Design review of a nanobody against a bacterial nucleotidyl transferase domain protein

The target is a bacterial polymerase nucleotidyl transferase domain-containing protein.

Target sequence: MPVRSLNSSVMGWPNRDQVEAALRRWVGQITQPPTSLQAVGYFGSYARNEAGVGSDLDLVIIVDHSDAPPYMRSHRWNLHHLPVPTEAIVYTQAEWQHLQQSQSRFAQTLATETIWVFPEGVDE

Starting nanobody, numbered sequentially along the chain: EVQLVESGGGVVQPGRSLRLSCAASGFTLRYWPMHWVRQAPGKGLEWIGNIQNTGTTEYNPSLKSLVTISRDDSTNTLYLQMNSLRAEDTAIYYCARQSVVTGKLKYWGKGTLVTVSS

Predicted complex (target, then binder):
């Protein structure tokens, strides 16, 4: 790989504070009354403060109801406005409560690891 | 600081209607599922119903023909309309905010007393 083609600049990869600020702005843009959106949080490497170059943002989103199958739900939002590649898992409130009542390791990870950014004070 | 303050309680005759208010401060009401719960003297808590952030409501089946939950987002206030009041509706009435993460009713008001008496 030619060093000169890469030496002109190195693009900084967004840190957790930058990604969280962008996520809060994005949530503000997608919240419209009435809205089914109940909560937005992130987990994974950004939540553990372990993100590096190339890290994705992993979102968990809770809605009150959805007529869409799970794999289609995130398509209603434009995740490309976020500063890193972003994927979202979208649960209905009922599905989220059912998941949290399970004893799966994934449910425990989400319960402990997720940093919630919407609504304000969700973890209080 | 999250605060919920119920008002509108008092002594009312059987058969009358009453609207209770729940003024919310420290948070934006419409983002949160909100509930009304009551406790009659010497009895446990009885769930009345909820309103979701979309405005969709759900009611205790035993009460659904008698109550209506609404909110006014511009005043950050939740309401409970109660009709055809009976002596057994005598209770302390609470509004509560549901945690969307745990599903529990974590923040409660101090309640407002409704006494249905002739």

Nothing here has been measured; all structures and effects on binding are computed predictions.

The first mutant combines Pro33Val in CDR1 with Gln52Trp in CDR2. The starting design has no reliable placement on the target, so neither old residue has contacts to assign. The mutant is predicted to bind more loosely than the start, which remains the working design. It has no reliable placement either, leaving the loss unexplained.

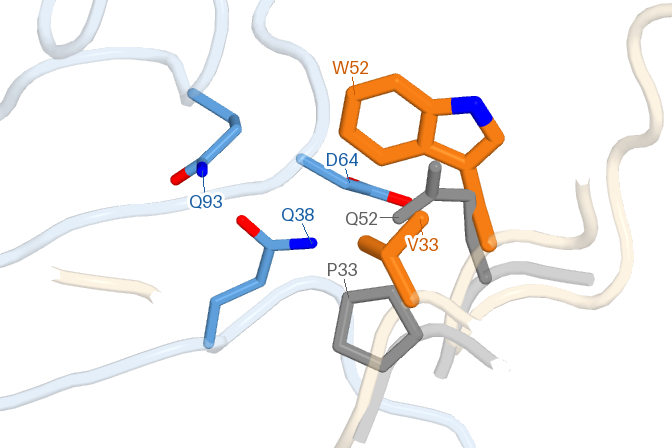
Gln52Trp and Pro33Val, with old side chains in gray, new ones in orange, and target Gln38, Asp64 and Gln93 in blue. The close-ups each come from a single predicted structure, whose polar contacts are dashed; the description keeps to bonds found in a majority of the models.

Val100Met and Gly103Ala enlarge two CDR3 residues with no known partners. With both in place, the modelled binder appears to underperform the working design. The added hydrophobic bulk yields no settled binding mode, and both mutations are dropped.

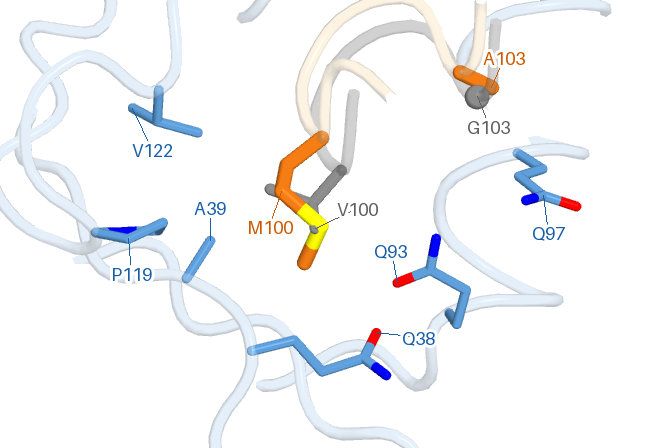
Val100Met and Gly103Ala, shown with target Gln38, Ala39, Gln93, Gln97, Pro119 and Val122.

Gln52Trp is next tried alone, replacing a polar CDR2 side chain of unknown contacts with a large aromatic one. It would seem to leave predicted affinity lower. The placement is still uncertain, but in this background tryptophan is unfavorable even without Pro33Val.

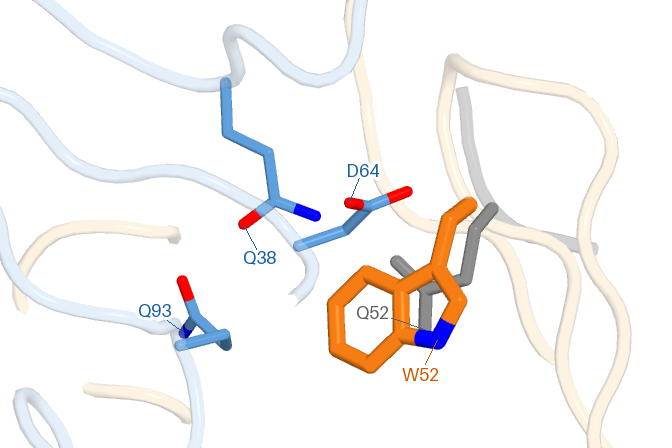
Gln52Trp, shown with target Gln38, Asp64 and Gln93.

Thr28Arg in CDR1 joins Gln98Glu and Gly103Met in CDR3, again at positions without assignable contacts. Once they are introduced, the computed interaction weakens. Two new charges and a long hydrophobic side chain give no dependable complex from which to read a cause, and the start is retained.

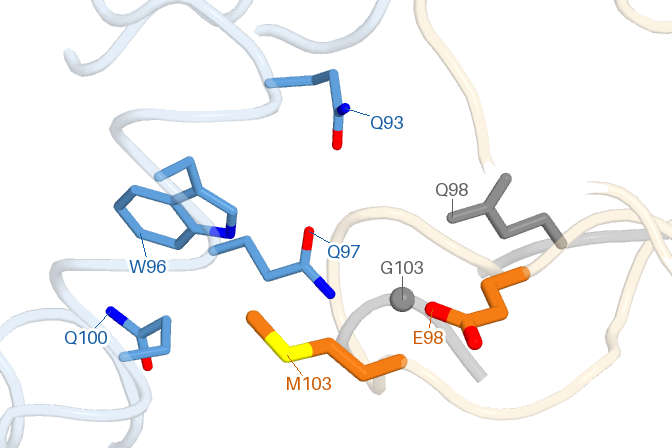
Gly103Met and Gln98Glu, shown with target Gln93, Trp96, Gln97 and Gln100.

Thr102His puts an imidazole ring in place of a CDR3 threonine with no established partner. The predicted outcome is a large improvement in engagement of the target. The binder now adopts a well-defined position, with His102 hydrogen bonding to the backbone of target Asp123. Histidine reaches farther than threonine and lacks its branching near the backbone, so it may both supply a contact and let the loop settle. This mutant becomes the working design.

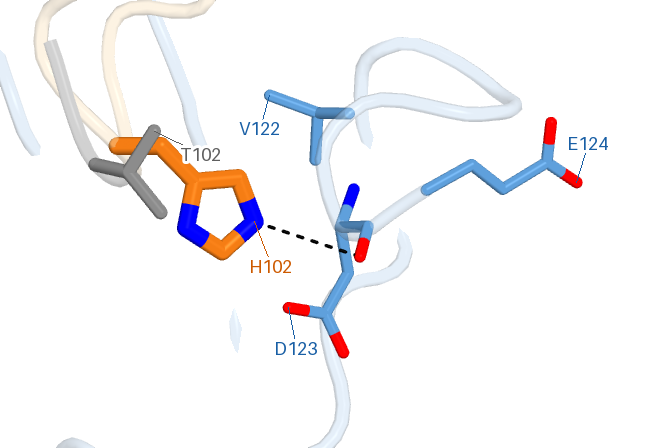
Thr102His, shown with target Val122, Asp123 and Glu124.

The next mutant carries Trp32Phe in CDR1 with His102Thr and Lys106Asn in CDR3. Trp32 rests against target Pro119, Gly121 and Val122, His102 bonds to target Asp123, and Lys106 lies along target Glu124 and bonds to its backbone. Binding is expected to be far looser than in the working design. The defined placement disappears. Undoing the histidine could account for that alone, so the cost of the smaller ring and the lost lysine is unknown.

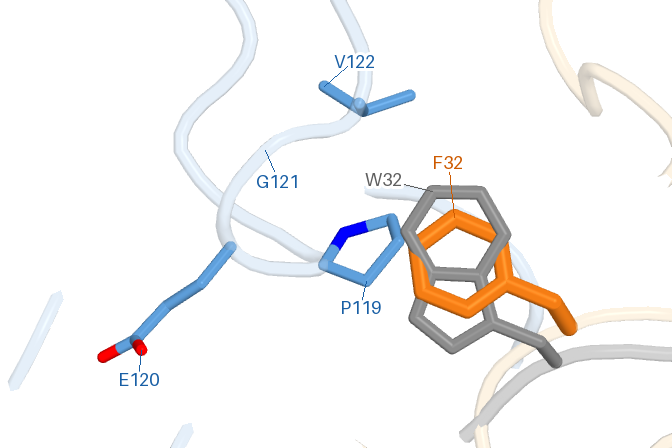
Trp32Phe, shown with target Pro119, Glu120, Gly121 and Val122.

Gln52Arg and Thr54Ser alter CDR2, where Gln52 hydrogen bonds to target Gln38 and Thr54 sits against target Ser36. With this pair, the binder is predicted to fall short of the working design. Arg52 lies against target Asp64, while Ser54 bonds to that aspartate and makes a backbone-to-backbone hydrogen bond with target Thr35. Binder Asn53 gains packing against target Gln38, but binder Ser99 loses its bond to the backbone of target Val122. Accommodating the long arginine may disturb the hold of CDR3. The pair is set aside.

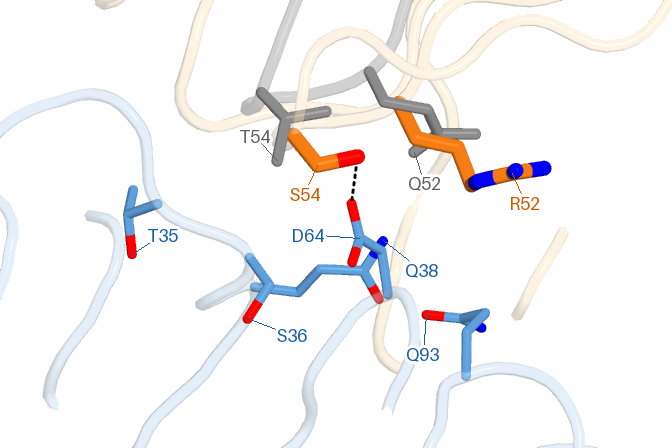
Thr54Ser and Gln52Arg, shown with target Thr35, Ser36, Gln38, Asp64 and Gln93.

Tyr31Phe in CDR1 comes with His102Trp and Tyr107Asp in CDR3. Tyr31 packs against target Phe118, His102 bonds to target Asp123, and Tyr107 only grazes target Glu124. Together they seem to leave computed affinity much lower, and none is kept. No stable placement emerges. Tryptophan may be too bulky to stand in for His102, although the other mutations could contribute.

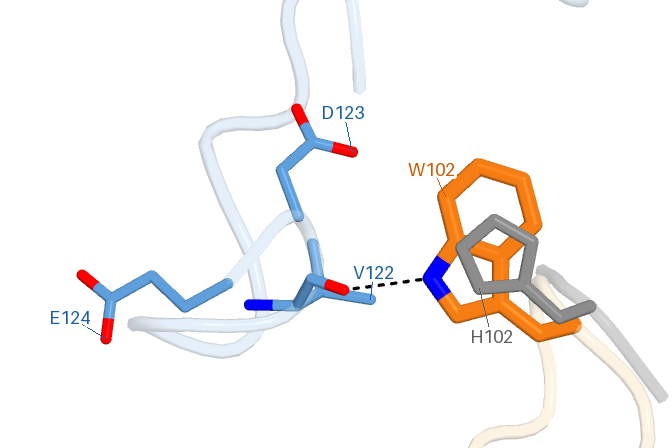
His102Trp, shown with target Val122, Asp123 and Glu124.

Val101Met, His102Asn and Gly103Leu rewrite the middle of CDR3. On either side of the histidine and its bond, Val101 nestles against target Trp116 and Val122 and bonds through its backbone to target Trp96, while Gly103 brushes target Gln97. Once these mutations are made, the modelled interaction weakens sharply. The binder can no longer be placed with confidence. Methionine may overfill the space that suits valine, and asparagine may not reproduce the histidine's geometry.

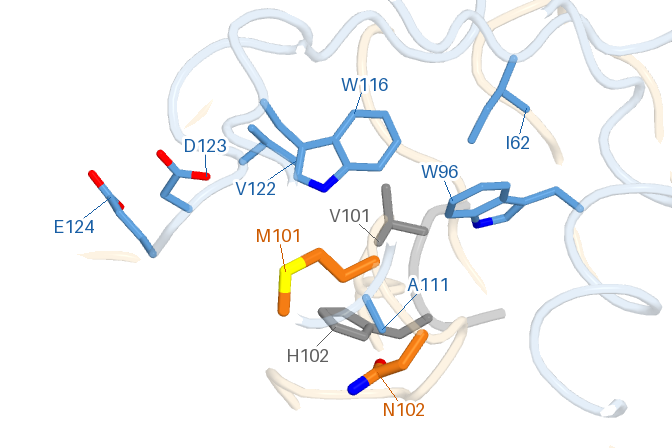
Val101Met and His102Asn, shown with target residues including Ile62, Trp96, Trp116, Val122 and Asp123.

Gln52His and Asn53Trp in CDR2 are combined with Gly103Gln in CDR3. Gln52 bonds to target Gln38, Asn53 bonds to the backbone of target Leu37, and Gly103 lightly meets target Gln97. The predicted result is a large loss of engagement. No trustworthy complex remains. One plausible cause is that tryptophan cannot fit where the small Asn53 amide approaches the target backbone, though that mutation is not isolated.

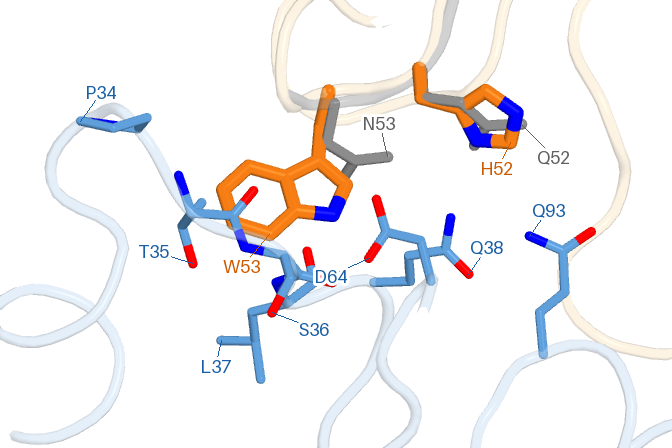
Asn53Trp and Gln52His laid onto the earlier design's pose, with target residues including Ser36, Leu37, Gln38, Asp64 and Gln93.

Tyr31Asp changes only the CDR1 residue that leans on target Phe118. The mutant is predicted to bind far more loosely than the working design, and it loses its defined placement. A short, charged aspartate is a poor partner for a phenyl ring, which suggests that aromatic packing here helps anchor the binder.

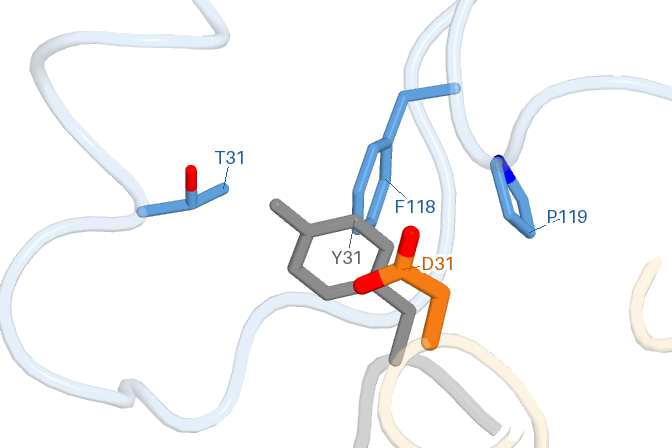
Tyr31Asp, shown with target Thr31, Phe118 and Pro119.

Arg30Ile in CDR1 and Gly103Ile in CDR3 replace residues in marginal contact, the arginine with target Thr31 and Pro33 and the glycine with target Gln97. With both isoleucines, the modelled binder appears to underperform the working design. Ile30 packs against target Pro33, Ile103 meets target Trp96 and Gln97, and binder Tyr31 gains contacts with target Thr31, Pro33 and Thr35. However, binder Ser99 again loses its bond to target Val122. CDR3 may need the flexibility of glycine more than the extra packing, and neither mutation is kept.

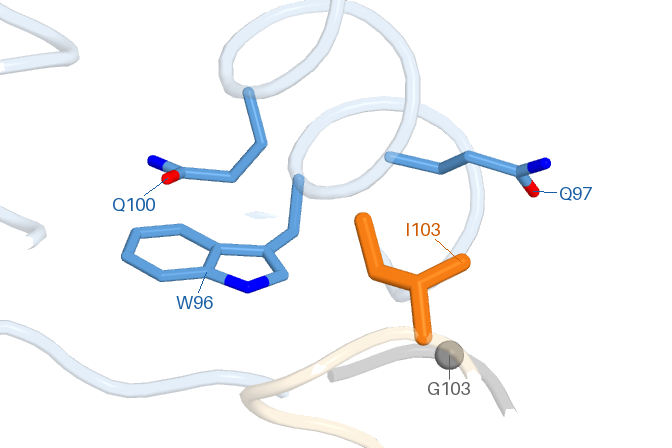
Gly103Ile, shown with target Trp96, Gln97 and Gln100.

Thr54Ser in CDR2 is now paired with Ser99Asn in CDR3. Thr54 touches target Ser36, and Ser99 bonds to the backbone of target Val122. The pair would seem to leave predicted affinity higher. Ser54 makes the backbone-to-backbone bond with target Thr35 and a hydrogen bond to target Asp64, Asn99 keeps the bond to target Val122, and binder Asn53 gains packing against target Gln38. Removing threonine's methyl group probably lets CDR2 sit closer, this time without sacrificing the bond from position 99. Neither mutation is tested alone, and both enter the working design.

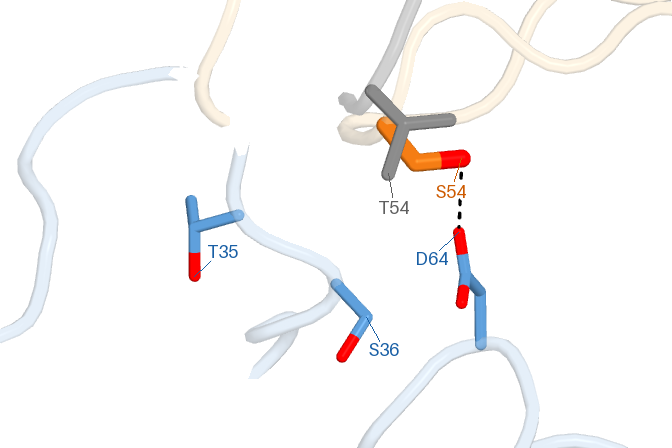
Thr54Ser, shown with target Thr35, Ser36 and Asp64.

Asn99Gln adds one methylene to the CDR3 amide that bonds to target Val122. Once it is introduced, the computed interaction stays about the same. Gln99 bonds instead to the backbone at target Gly121 and Glu124. Binder Tyr31, Asn53 and His102 pick up contacts with target Pro119, Gln38 and Asp123 respectively, while binder Lys106 loses its bond to target Glu124. This stretch of backbone seems to offer alternative partners of similar worth. Asn99 stays.

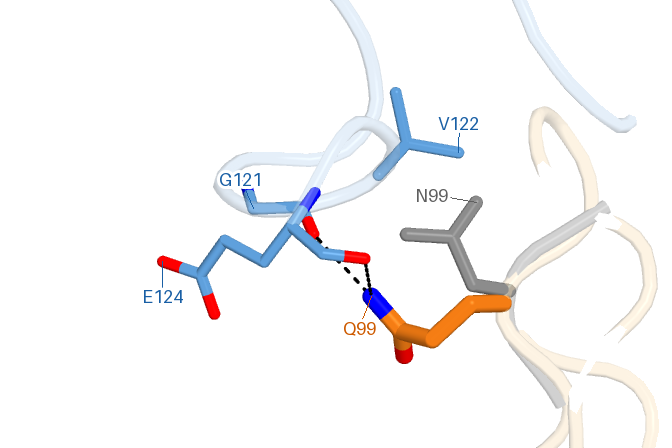
Asn99Gln, shown with target Gly121, Val122 and Glu124.

Val101Phe and His102Leu make CDR3 more hydrophobic. Val101 contacts target Trp96, Trp116 and Val122, whereas His102 now only skims target Val122 and Asp123. The expected effect on engagement is a large loss. The mutant has no dependable placement. Phenylalanine may be too large for the valine's site, and histidine may matter to the loop's shape in a way its faint contacts do not reveal.

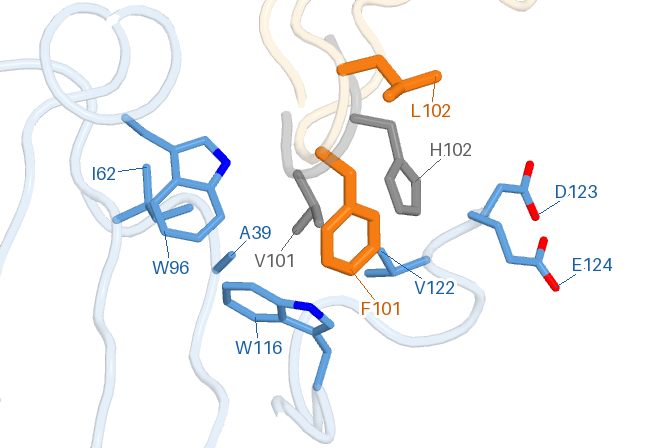
Val101Phe and His102Leu, shown with target residues including Ile62, Trp96, Trp116, Val122 and Asp123.

Tyr31Glu replaces the CDR1 ring on target Phe118, and Gln52Ser shortens a CDR2 residue that now bonds to target Gln38 and Gln93 and rests on target Asp64. Predicted binding is far looser than in the working design. Glu31 still reaches target Phe118, Ser52 bonds to target Asp64, and binder Val100 gains packing against target Gln93. Yet binder Arg30, Ser54 and Gln98 lose their bonds to target Thr31, Thr35 and Gln93 respectively. As with aspartate, a carboxylate at position 31 seems a poor substitute for a ring, though Ser52 may share the blame.

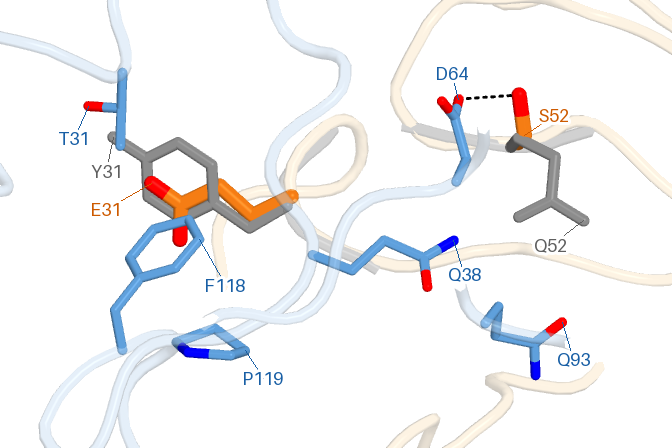
Tyr31Glu and Gln52Ser, shown with target Thr31, Gln38, Asp64, Gln93, Phe118 and Pro119.

Tyr31Phe, Gln52Trp and Lys106Asp change one residue in each CDR. Tyr31 sits on target Phe118, Gln52 contacts target Gln38, Asp64 and Gln93, and Lys106 bonds to the backbone of target Glu124. With all three in place, the binder is predicted to outbind the working design. Phe31 packs against target Thr31 as well as Phe118, and Trp52 lies against target Asp64 and Gln93. Asp106 makes no lasting contact, and binder Gln98 loses its bond to target Gln93. Broader aromatic packing may outweigh the lost hydrogen bonds, but no single mutation can be credited. Since Gln52Trp alone is unfavorable in the starting design, it may help only once the binder is anchored, or its companions may offset a cost. All three are carried forward.

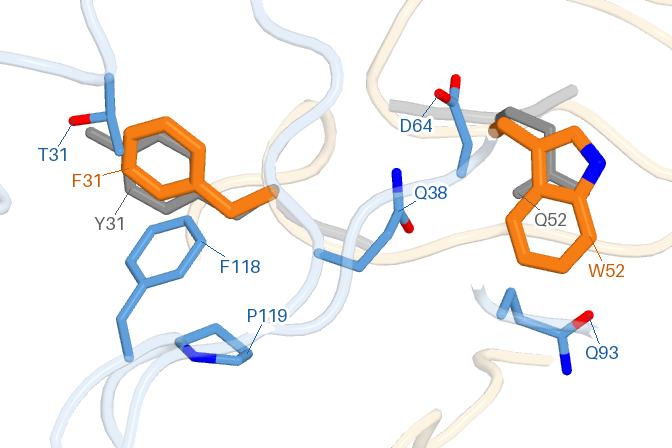
Tyr31Phe and Gln52Trp, shown with target Thr31, Gln38, Asp64, Gln93, Phe118 and Pro119.

The best design overall carries Tyr31Phe, Gln52Trp, Thr54Ser, Ser99Asn, Thr102His and Lys106Asp. Its modelled interface is well defined, and it is predicted to bind far better than the start.

Final sequence: EVQLVESGGGVVQPGRSLRLSCAASGFTLRFWPMHWVRQAPGKGLEWIGNIWNSGTTEYNPSLKSLVTISRDDSTNTLYLQMNSLRAEDTAIYYCARQNVVHGKLDYWGKGTLVTVSS

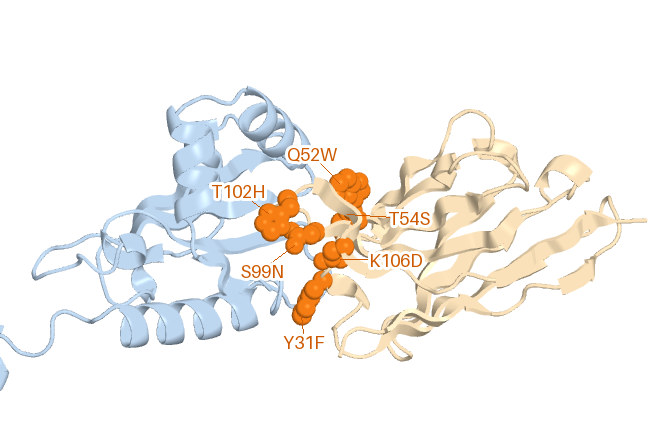
The whole final complex, with the target in pale blue, the binder in pale orange, and side chains that differ from the start as orange spheres.

Against this target, the predictions favor aromatic packing from CDR1 combined with hydrogen bonds to exposed target backbone. Binder position 31 suits phenylalanine or tyrosine against target Phe118, and acidic residues there are best avoided. Beside it, Trp32 covers target Pro119, Gly121 and Val122, and Arg30 bonds to the backbone of target Thr31. In CDR2, small polar residues are favored at 53 and 54, with asparagine meeting target Leu37 and Gln38 and serine meeting target Thr35 and Asp64. Position 52 accommodates glutamine or, in the final context, tryptophan.

In CDR3, the predictions favor a hydrogen bond donor at 99 facing the backbone around target Val122, and compact valines at 100 and 101, the first against target Gln38 and the second against target Trp116 and Val122. Their backbones also bond to target Gln97 and Trp96 respectively. Histidine at 102 is the only gain traced to a single mutation and is worth keeping, although its final contacts do not explain its value. Every mutant that replaces it, enlarges Val101 or gives Gly103 a side chain is predicted to bind less well, always with other mutations present. Bulk in this part of the loop is therefore best avoided, even when it adds contacts.